# Designing a minibinder against the ferric uptake regulation protein

A tyrosine on a target helix, its broad ring capped by a hydroxyl group, is the most distinctive residue of this site. Around it lie small nonpolar side chains, charged residues and short strands. The target is the ferric uptake regulation protein from Thioalkalivibrio.

Target sequence: MTSTAHSHSPADIDQALADAERVCTRRGARLTEQRRRILEQILRTDGVIKAYDLIHALSSDDHSIKPPTVYRTLAFLLEQGLIHRIESLNGFVACSHPGERHESALMICDGCGQITEFHTPEPATQALEAQATAQGFAIDSRMVELHGHCADCRNA

Starting binder, 80 residues: MPYENPYPDLSPEEQEEVERLFREDLVEVARMIRDARSDGQEAAIVDRIIEIMRKPNIGPDAVDRLPDAFWEEAERRARQ

A model of the two together, with the target as the first chain:
Amino acid sequence: MTSTAHSHSPADIDQALADAERVCTRRGARLTEQRRRILEQILRTDGVIKAYDLIHALSSDDHSIKPPTVYRTLAFLLEQGLIHRIESLNGFVACSHPGERHESALMICDGCGQITEFHTPEPATQALEAQATAQGFAIDSRMVELHGHCADCRNA
Amino acid sequence: MPYENPYPDLSPEEQEEVERLFREDLVEVARMIRDARSDGQEAAIVDRIIEIMRKPNIGPDAVDRLPDAFWEEAERRARQ
């Protein structure tokens, strides 16, 4: 049992939020309290989160969040590189390395919904770029989503 | 004041036109929020807001200036 007991400790989340604030500041933006609250909820989620999940999770007896605030904040967080869009699931996940210039890929377990981010290896990136160039295609953006089954789901 | 002027290089007349077009874009977003019924439509709302944020003379904080009345109406519709 080497990886199943990990949890998002308060210190880990606090560090991620501090890193996000530094990224925003470098880019001339502000991680306001509301933006921070929403990012924190995303960080606490173990898999993909949807806009309606955020609206539901952040609407409590004594504090209600409005849907437009969620959508605007998701747009902001995407533009600052603090979260990733998961196109195949219409959802979101926190970026593991915000502020770093690297290409990320996502492994999505179709059994349990676990999402793992990794740096796309440079040879793979170069191979894609070479193919696009050979076709005269200019790459404006890319996202690699790999669907499959994690070790636990493969062995179940 | 933490918020910077989003239109530092525009004349008053140019600023007025940018604000008019921005307000029209946000009304469109409010209508999309009102009408959304699926995860895909919610993702499209986020995409539209990103397109608006990327327009010249629009910054990441400008979208937050949308009058509450538009968002309140959109919120009522989104819960139906």

All structures and outcomes here come from computation, so they are predictions rather than measurements of affinity.

The starting binder lays its second helix against the target helix bearing Tyr71, Leu74, Ala75 and Glu79, with its first and third helices contributing at the edges. Each variant is built on, and compared with, the best design so far, called the template.

## 1. Position 43

With phenylalanine in place of the binder's Ala43, predicted binding is essentially unchanged. Alanine touches only the target's Asn90, whereas the ring spreads over Arg85, Ile86, Glu87, Asn90, Gly91 and Phe92. Binder Glu42 gains a hydrogen bond to the target's Ala51 backbone, but binder Val46 loses touch with the target's Tyr71. Wider contact need not bring an advantage, and the template stays.

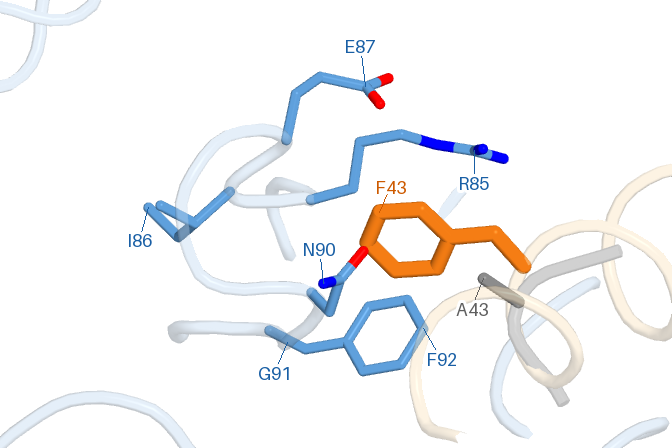
Phenylalanine (orange) in place of binder Ala43 (gray), with target Arg85, Asn90, Phe92 and their neighbors in blue. Each close-up shows one of several predicted models, with close polar atoms joined by dashes; the text goes by what most predictions agree on, which may be fewer bonds.

## 2. Positions 39 and 54

Tyrosines in place of the binder's Asp39 and Arg54 give what is expected to be a weaker binder. The old residues form salt bridges with the target's Lys50 and Glu79, respectively. The rings still touch those partners, and Tyr54 hydrogen-bonds to Glu79, but neutral side chains cannot pair charges. That may be the cost, though the two replacements cannot be judged separately.

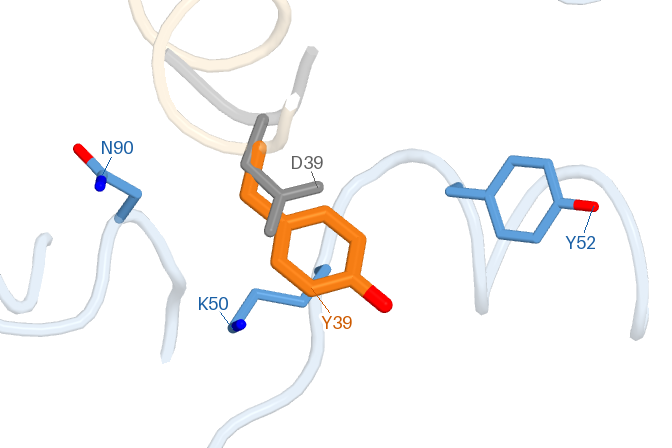
Tyrosine in place of binder Asp39, near target Lys50, Tyr52 and Asn90.

## 3. Position 46

Methionine in place of the binder's Val46 is expected to make a much weaker binder. Valine sits against the target's Tyr71, Leu74 and Ala75. Methionine keeps these contacts and extends to Phe92, while binder Ile50 loses the target's Glu79. Both side chains are nonpolar, so the likely problem is size: the longer one may keep the helices from seating closely.

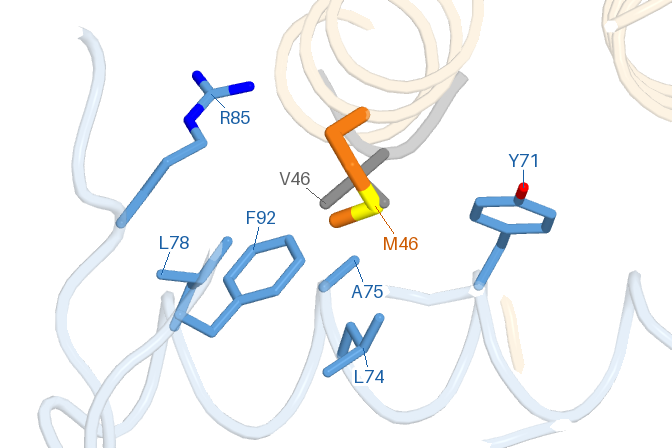
Methionine in place of binder Val46, among target Tyr71, Leu74, Ala75 and Phe92.

## 4. Positions 46 and 53

This variant, with serine in place of the binder's Val46 and tyrosine in place of its Met53, is expected to be a far weaker binder. Serine hydrogen-bonds to the target's Tyr71 backbone and touches Ala75, but gives up Leu74. Tyr53 finds no lasting partner, where methionine rests on the target's Ala75 and Glu79. Binder Glu42 also loses its hydrogen bond to Tyr71. Lost nonpolar packing at either position could be responsible.

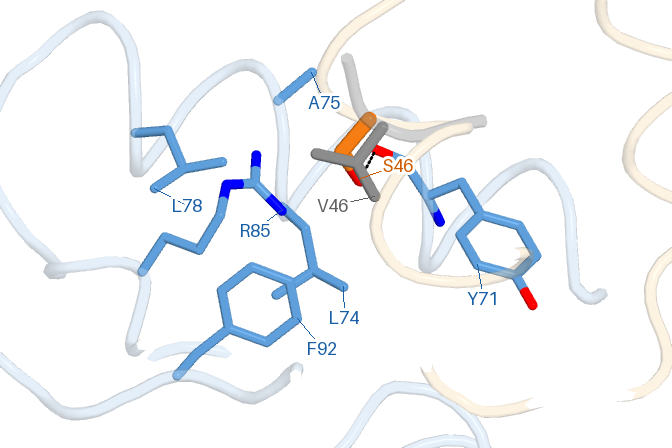
Serine in place of binder Val46, among target Tyr71, Leu74, Ala75 and Phe92.

## 5. Position 33

Threonine in place of Ile33, on the binder's first helix, makes little difference to predicted binding. Both residues lie against the target's Pro68 and Tyr71. Threonine is smaller and more polar, but shares isoleucine's branched shape, which may be enough here. The template keeps isoleucine.

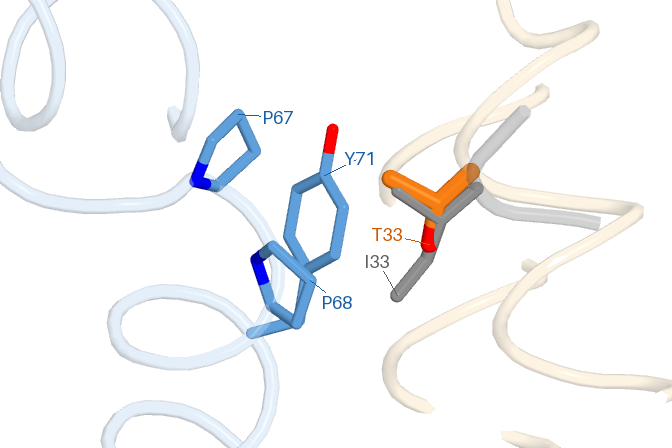
Threonine in place of binder Ile33, beside target Pro67, Pro68 and Tyr71.

## 6. Position 39

A weaker binder is expected from phenylalanine in place of the binder's Asp39. The salt bridge to the target's Lys50 disappears, and the ring settles instead on Asn90, Gly91 and Phe92. Binder Glu42 and Ile50 lose contact with the target's Ala51 and Glu79, respectively. Together with variant 2, this suggests that a bulky ring fits poorly here.

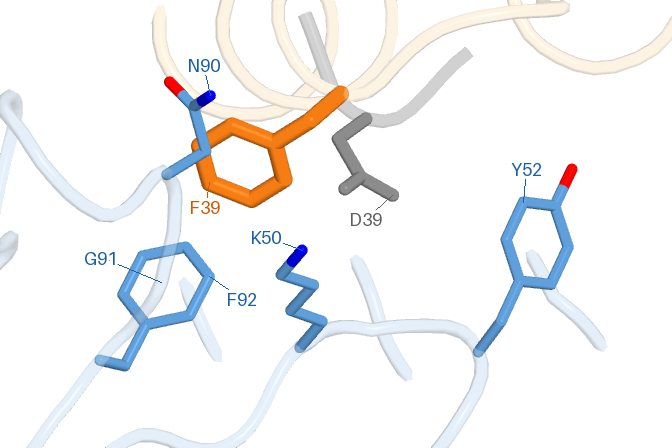
Phenylalanine in place of binder Asp39, near target Lys50, Asn90, Gly91 and Phe92.

## 7. Position 71

Tyrosine in place of Trp71, on the binder's third helix, is expected to bind about as well as the template. Tryptophan lies against the target's Arg72, and tyrosine keeps that contact while adding Pro68. Either flat ring can plausibly accompany an arginine side chain. Tryptophan remains.

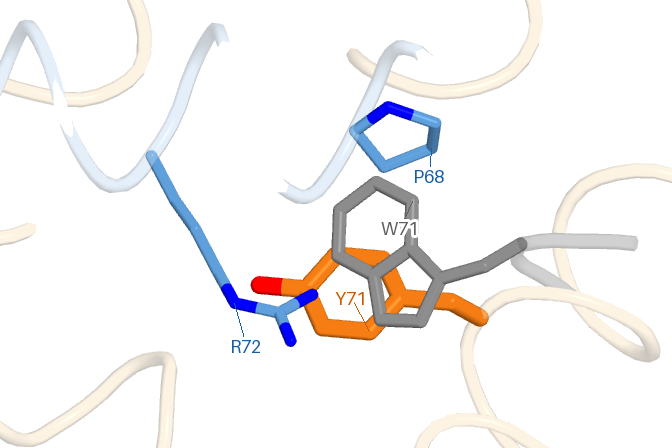
Tyrosine in place of binder Trp71, beside target Pro68 and Arg72.

## 8. Positions 43 and 53

With phenylalanine in place of the binder's Ala43 and arginine in place of its Met53, the variant is expected to be a stronger binder. Phe43 again covers the target's strands around Arg85 and Phe92. Arg53 exchanges methionine's packing on the target's Ala75 and Glu79 for contact with Phe76 and a salt bridge to Glu79, although it approaches the similarly charged Arg35.

Since Phe43 alone makes little difference, the arginine probably contributes, but it may need the ring as a partner. Both replacements enter the template.

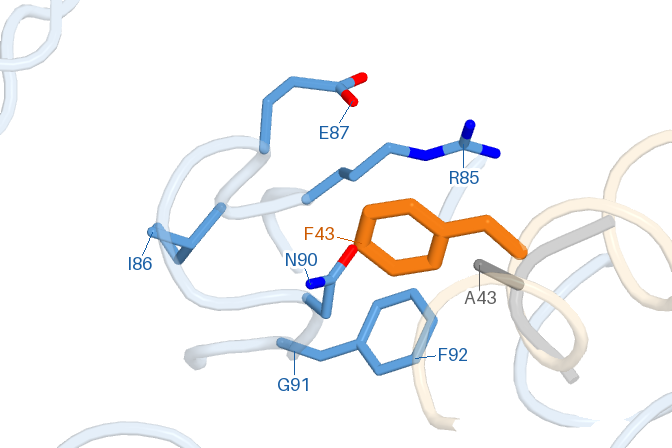
Phenylalanine in place of binder Ala43, with target Arg85, Ile86, Glu87, Asn90, Gly91 and Phe92.

## 9. Positions 43 and 53

Methionines in place of the binder's Phe43 and Arg53 leave predicted binding about level. Met43 covers a smaller patch, the target's Arg85, Asn90 and Phe92. Met53 rests on Ala75 and Phe76, shedding both the salt bridge and the possible repulsion from Arg35. Neither the ring nor the arginine appears indispensable, though the template retains both.

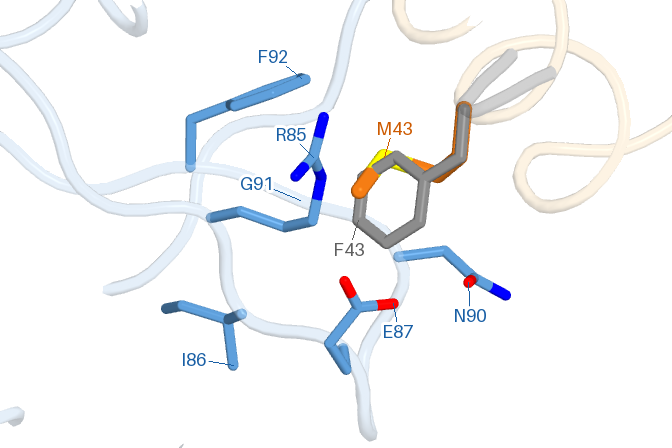
Methionine in place of binder Phe43, with target Arg85, Asn90, Phe92 and their neighbors.

## 10. Positions 50 and 54

Alanine in place of the binder's Ile50, together with tyrosine in place of its Arg54, is expected to yield a weaker binder. Isoleucine packs against the target's Ala75, Leu78 and Glu79, and arginine pairs with Glu79. Neither new residue keeps a consistent hold on the target. Packing and a charge pair vanish together, so their shares of the loss are unknown.

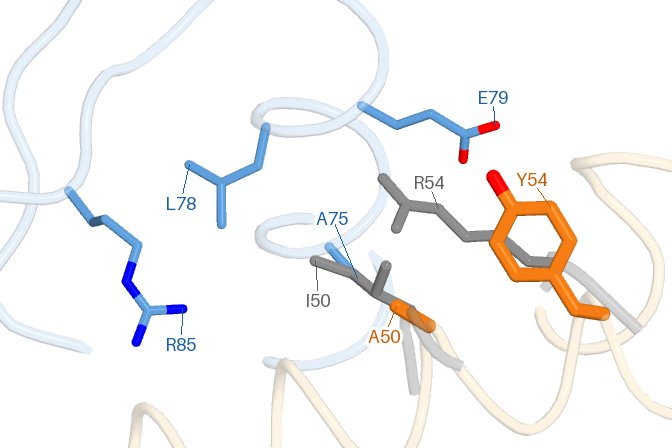
Alanine and tyrosine in place of binder Ile50 and Arg54, near target Ala75, Leu78, Glu79 and Arg85.

## 11. Position 39

Threonine in place of the binder's Asp39 is expected to produce a stronger binder. Aspartate touches the target's Asn90 and forms a salt bridge with Lys50, whereas threonine makes no persistent contact. Binder Arg37 newly reaches the target's Tyr52.

These contacts do not readily explain the gain. The salt bridge is evidently dispensable in this template, so the earlier rings may have suffered from their bulk more than from the missing charge. Thr39 is carried forward.

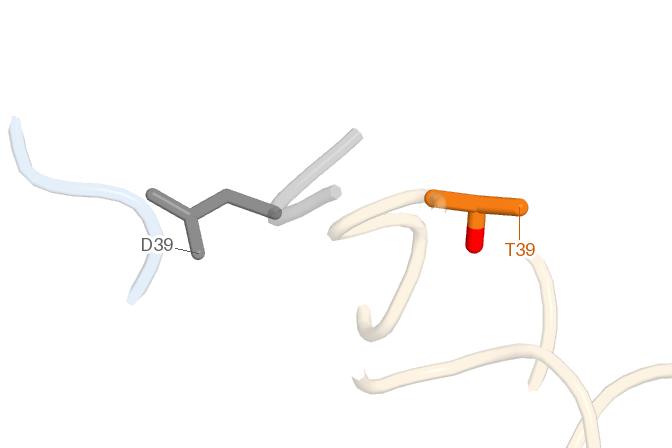
Threonine in place of binder Asp39, with the old binder laid onto the new pose and no target residue near enough to draw.

## 12. Position 42

Lysine in place of the binder's Glu42 is expected to give a much weaker binder. Glutamate touches the target's Lys50 and accepts hydrogen bonds from Tyr71 and the backbone of Ala51 and Tyr52. Lysine retains only packing against Tyr71. Its charged amino group cannot accept those bonds and may be repelled by Lys50, which plausibly explains the large loss.

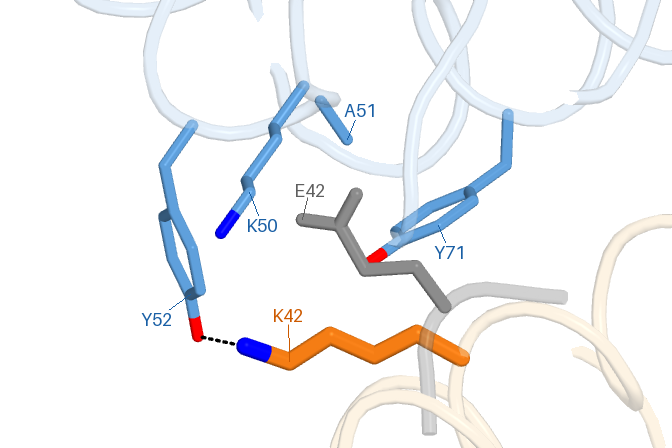
Lysine in place of binder Glu42, with target Lys50, Ala51, Tyr52 and Tyr71.

## 13. Positions 50 and 72

The variant with phenylalanine in place of the binder's Ile50 and methionine in place of its Glu72 is expected to be a weaker binder. In this template Ile50 touches the target's Ala75 and Glu79, and the ring adds Leu78. However, binder Arg54 loses its salt bridge to Glu79, and binder Glu42 its bond to the target's Tyr52 backbone. Position 72 only grazes the target's Lys66 either way. Crowding by the ring is plausible, but the methionine cannot be excluded as a cause.

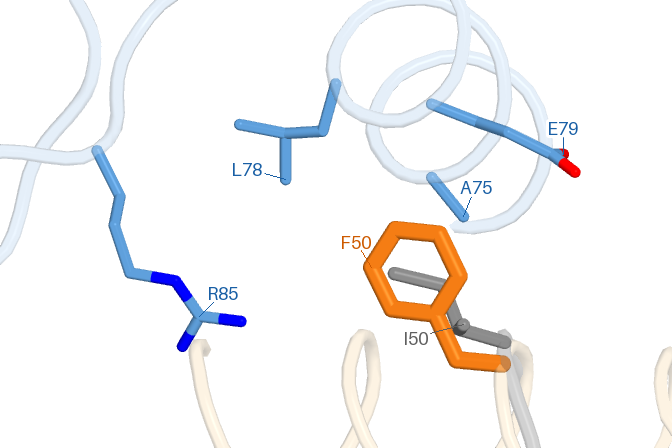
Phenylalanine in place of binder Ile50, near target Ala75, Leu78, Glu79 and Arg85.

## 14. Position 46

Putting isoleucine in place of the binder's Val46 is expected to result in a weaker binder. The extra carbon extends contact from the target's Leu74 and Ala75 to Tyr71 and Phe92, but binder Glu42 loses its bond to the target's Ala51 backbone. As with methionine, reaching Phe92 accompanies a loss elsewhere, suggesting that valine already fills the available space.

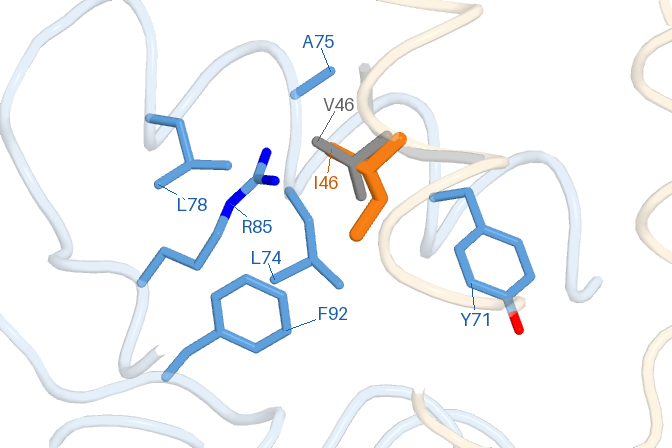
Isoleucine in place of binder Val46, among target Tyr71, Leu74, Ala75 and Phe92.

## 15. Position 67

With glutamine in place of Pro67 on the binder's third helix, a stronger binder is expected. Proline has no regular contact with the target, while glutamine lies against its Arg72. The binder also shifts: its Thr39, Ile50 and Arg53 gain packing on the target's Lys50, Leu78 and Glu79, respectively, while its Arg54 salt bridge and Arg37 contact are lost.

The gain could reflect the new contact, the shift, or a helix relieved of proline, which cannot donate a backbone hydrogen bond. Gln67 joins the template.

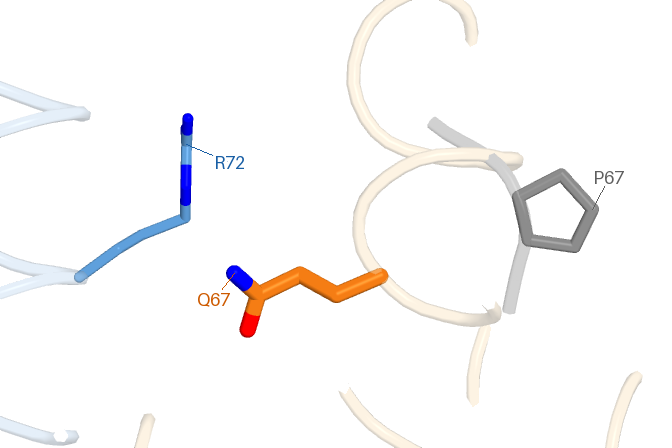
Glutamine in place of binder Pro67, beside target Arg72, with the old binder laid onto the new pose.

## 16. Position 50

Serine in place of the binder's Ile50 is expected to make a far weaker binder. Isoleucine spans the target's Ala75, Leu78 and Glu79, whereas serine scarcely reaches Ala75. Binder Arg53 also loses its packing on Glu79. A short polar side chain probably leaves this largely nonpolar patch uncovered, consistent with the loss in the variant carrying alanine here.

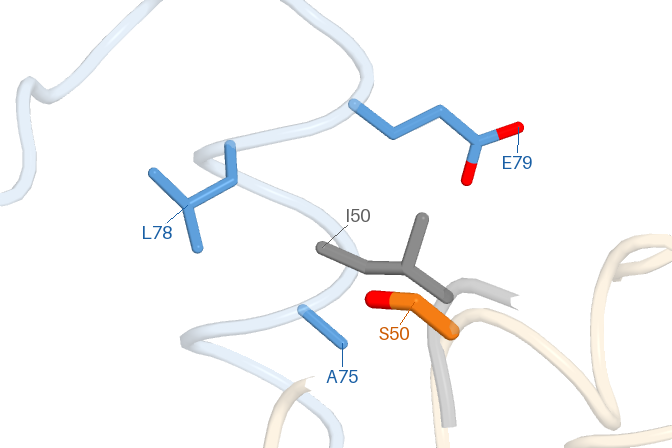
Serine in place of binder Ile50, near target Ala75, Leu78 and Glu79.

## What this target wants from a binder

The best design is variant 15, carrying Thr39, Phe43, Arg53 and Gln67. It is expected to be a much stronger binder than the starting design, and its interface is predicted with confidence.

Final sequence: MPYENPYPDLSPEEQEEVERLFREDLVEVARMIRDARSTGQEFAIVDRIIEIRRKPNIGPDAVDRLQDAFWEEAERRARQ

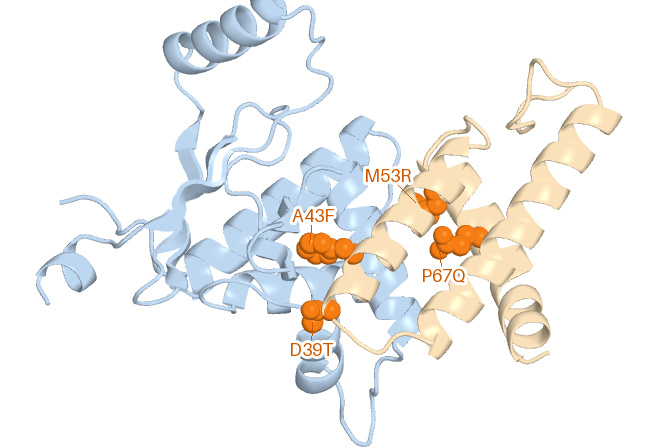
The final complex, with the target pale blue, the binder pale orange and side chains that differ from the start as orange spheres.

The predictions favor a closely fitted second helix. Binder position 46 suits a compact valine against the target's Leu74 and Ala75, and position 50 a medium-sized nonpolar residue such as isoleucine over Ala75, Leu78 and Glu79. Position 42 favors glutamate, accepting hydrogen bonds from the target's Ala51 and Tyr52 backbone. Binder Ile45 and Ile49 pack against the target's Tyr71, and binder Asp47 and Asp64 pair with its Arg85 and Arg35, though these positions are untested.

Around this core, the predictions favor a small neutral residue at binder position 39 and glutamine over proline at 67. Phe43 with Arg53 serves well, as does a pair of methionines. Position 33 tolerates threonine, and position 71 tyrosine.

They disfavor added bulk at 46, lysine at 42 and rings at 39. Shrinking 50 is also disfavored, as are, less certainly, serine at 46 and a ring at 50. Fitting the available space appears to matter more than touching additional target residues.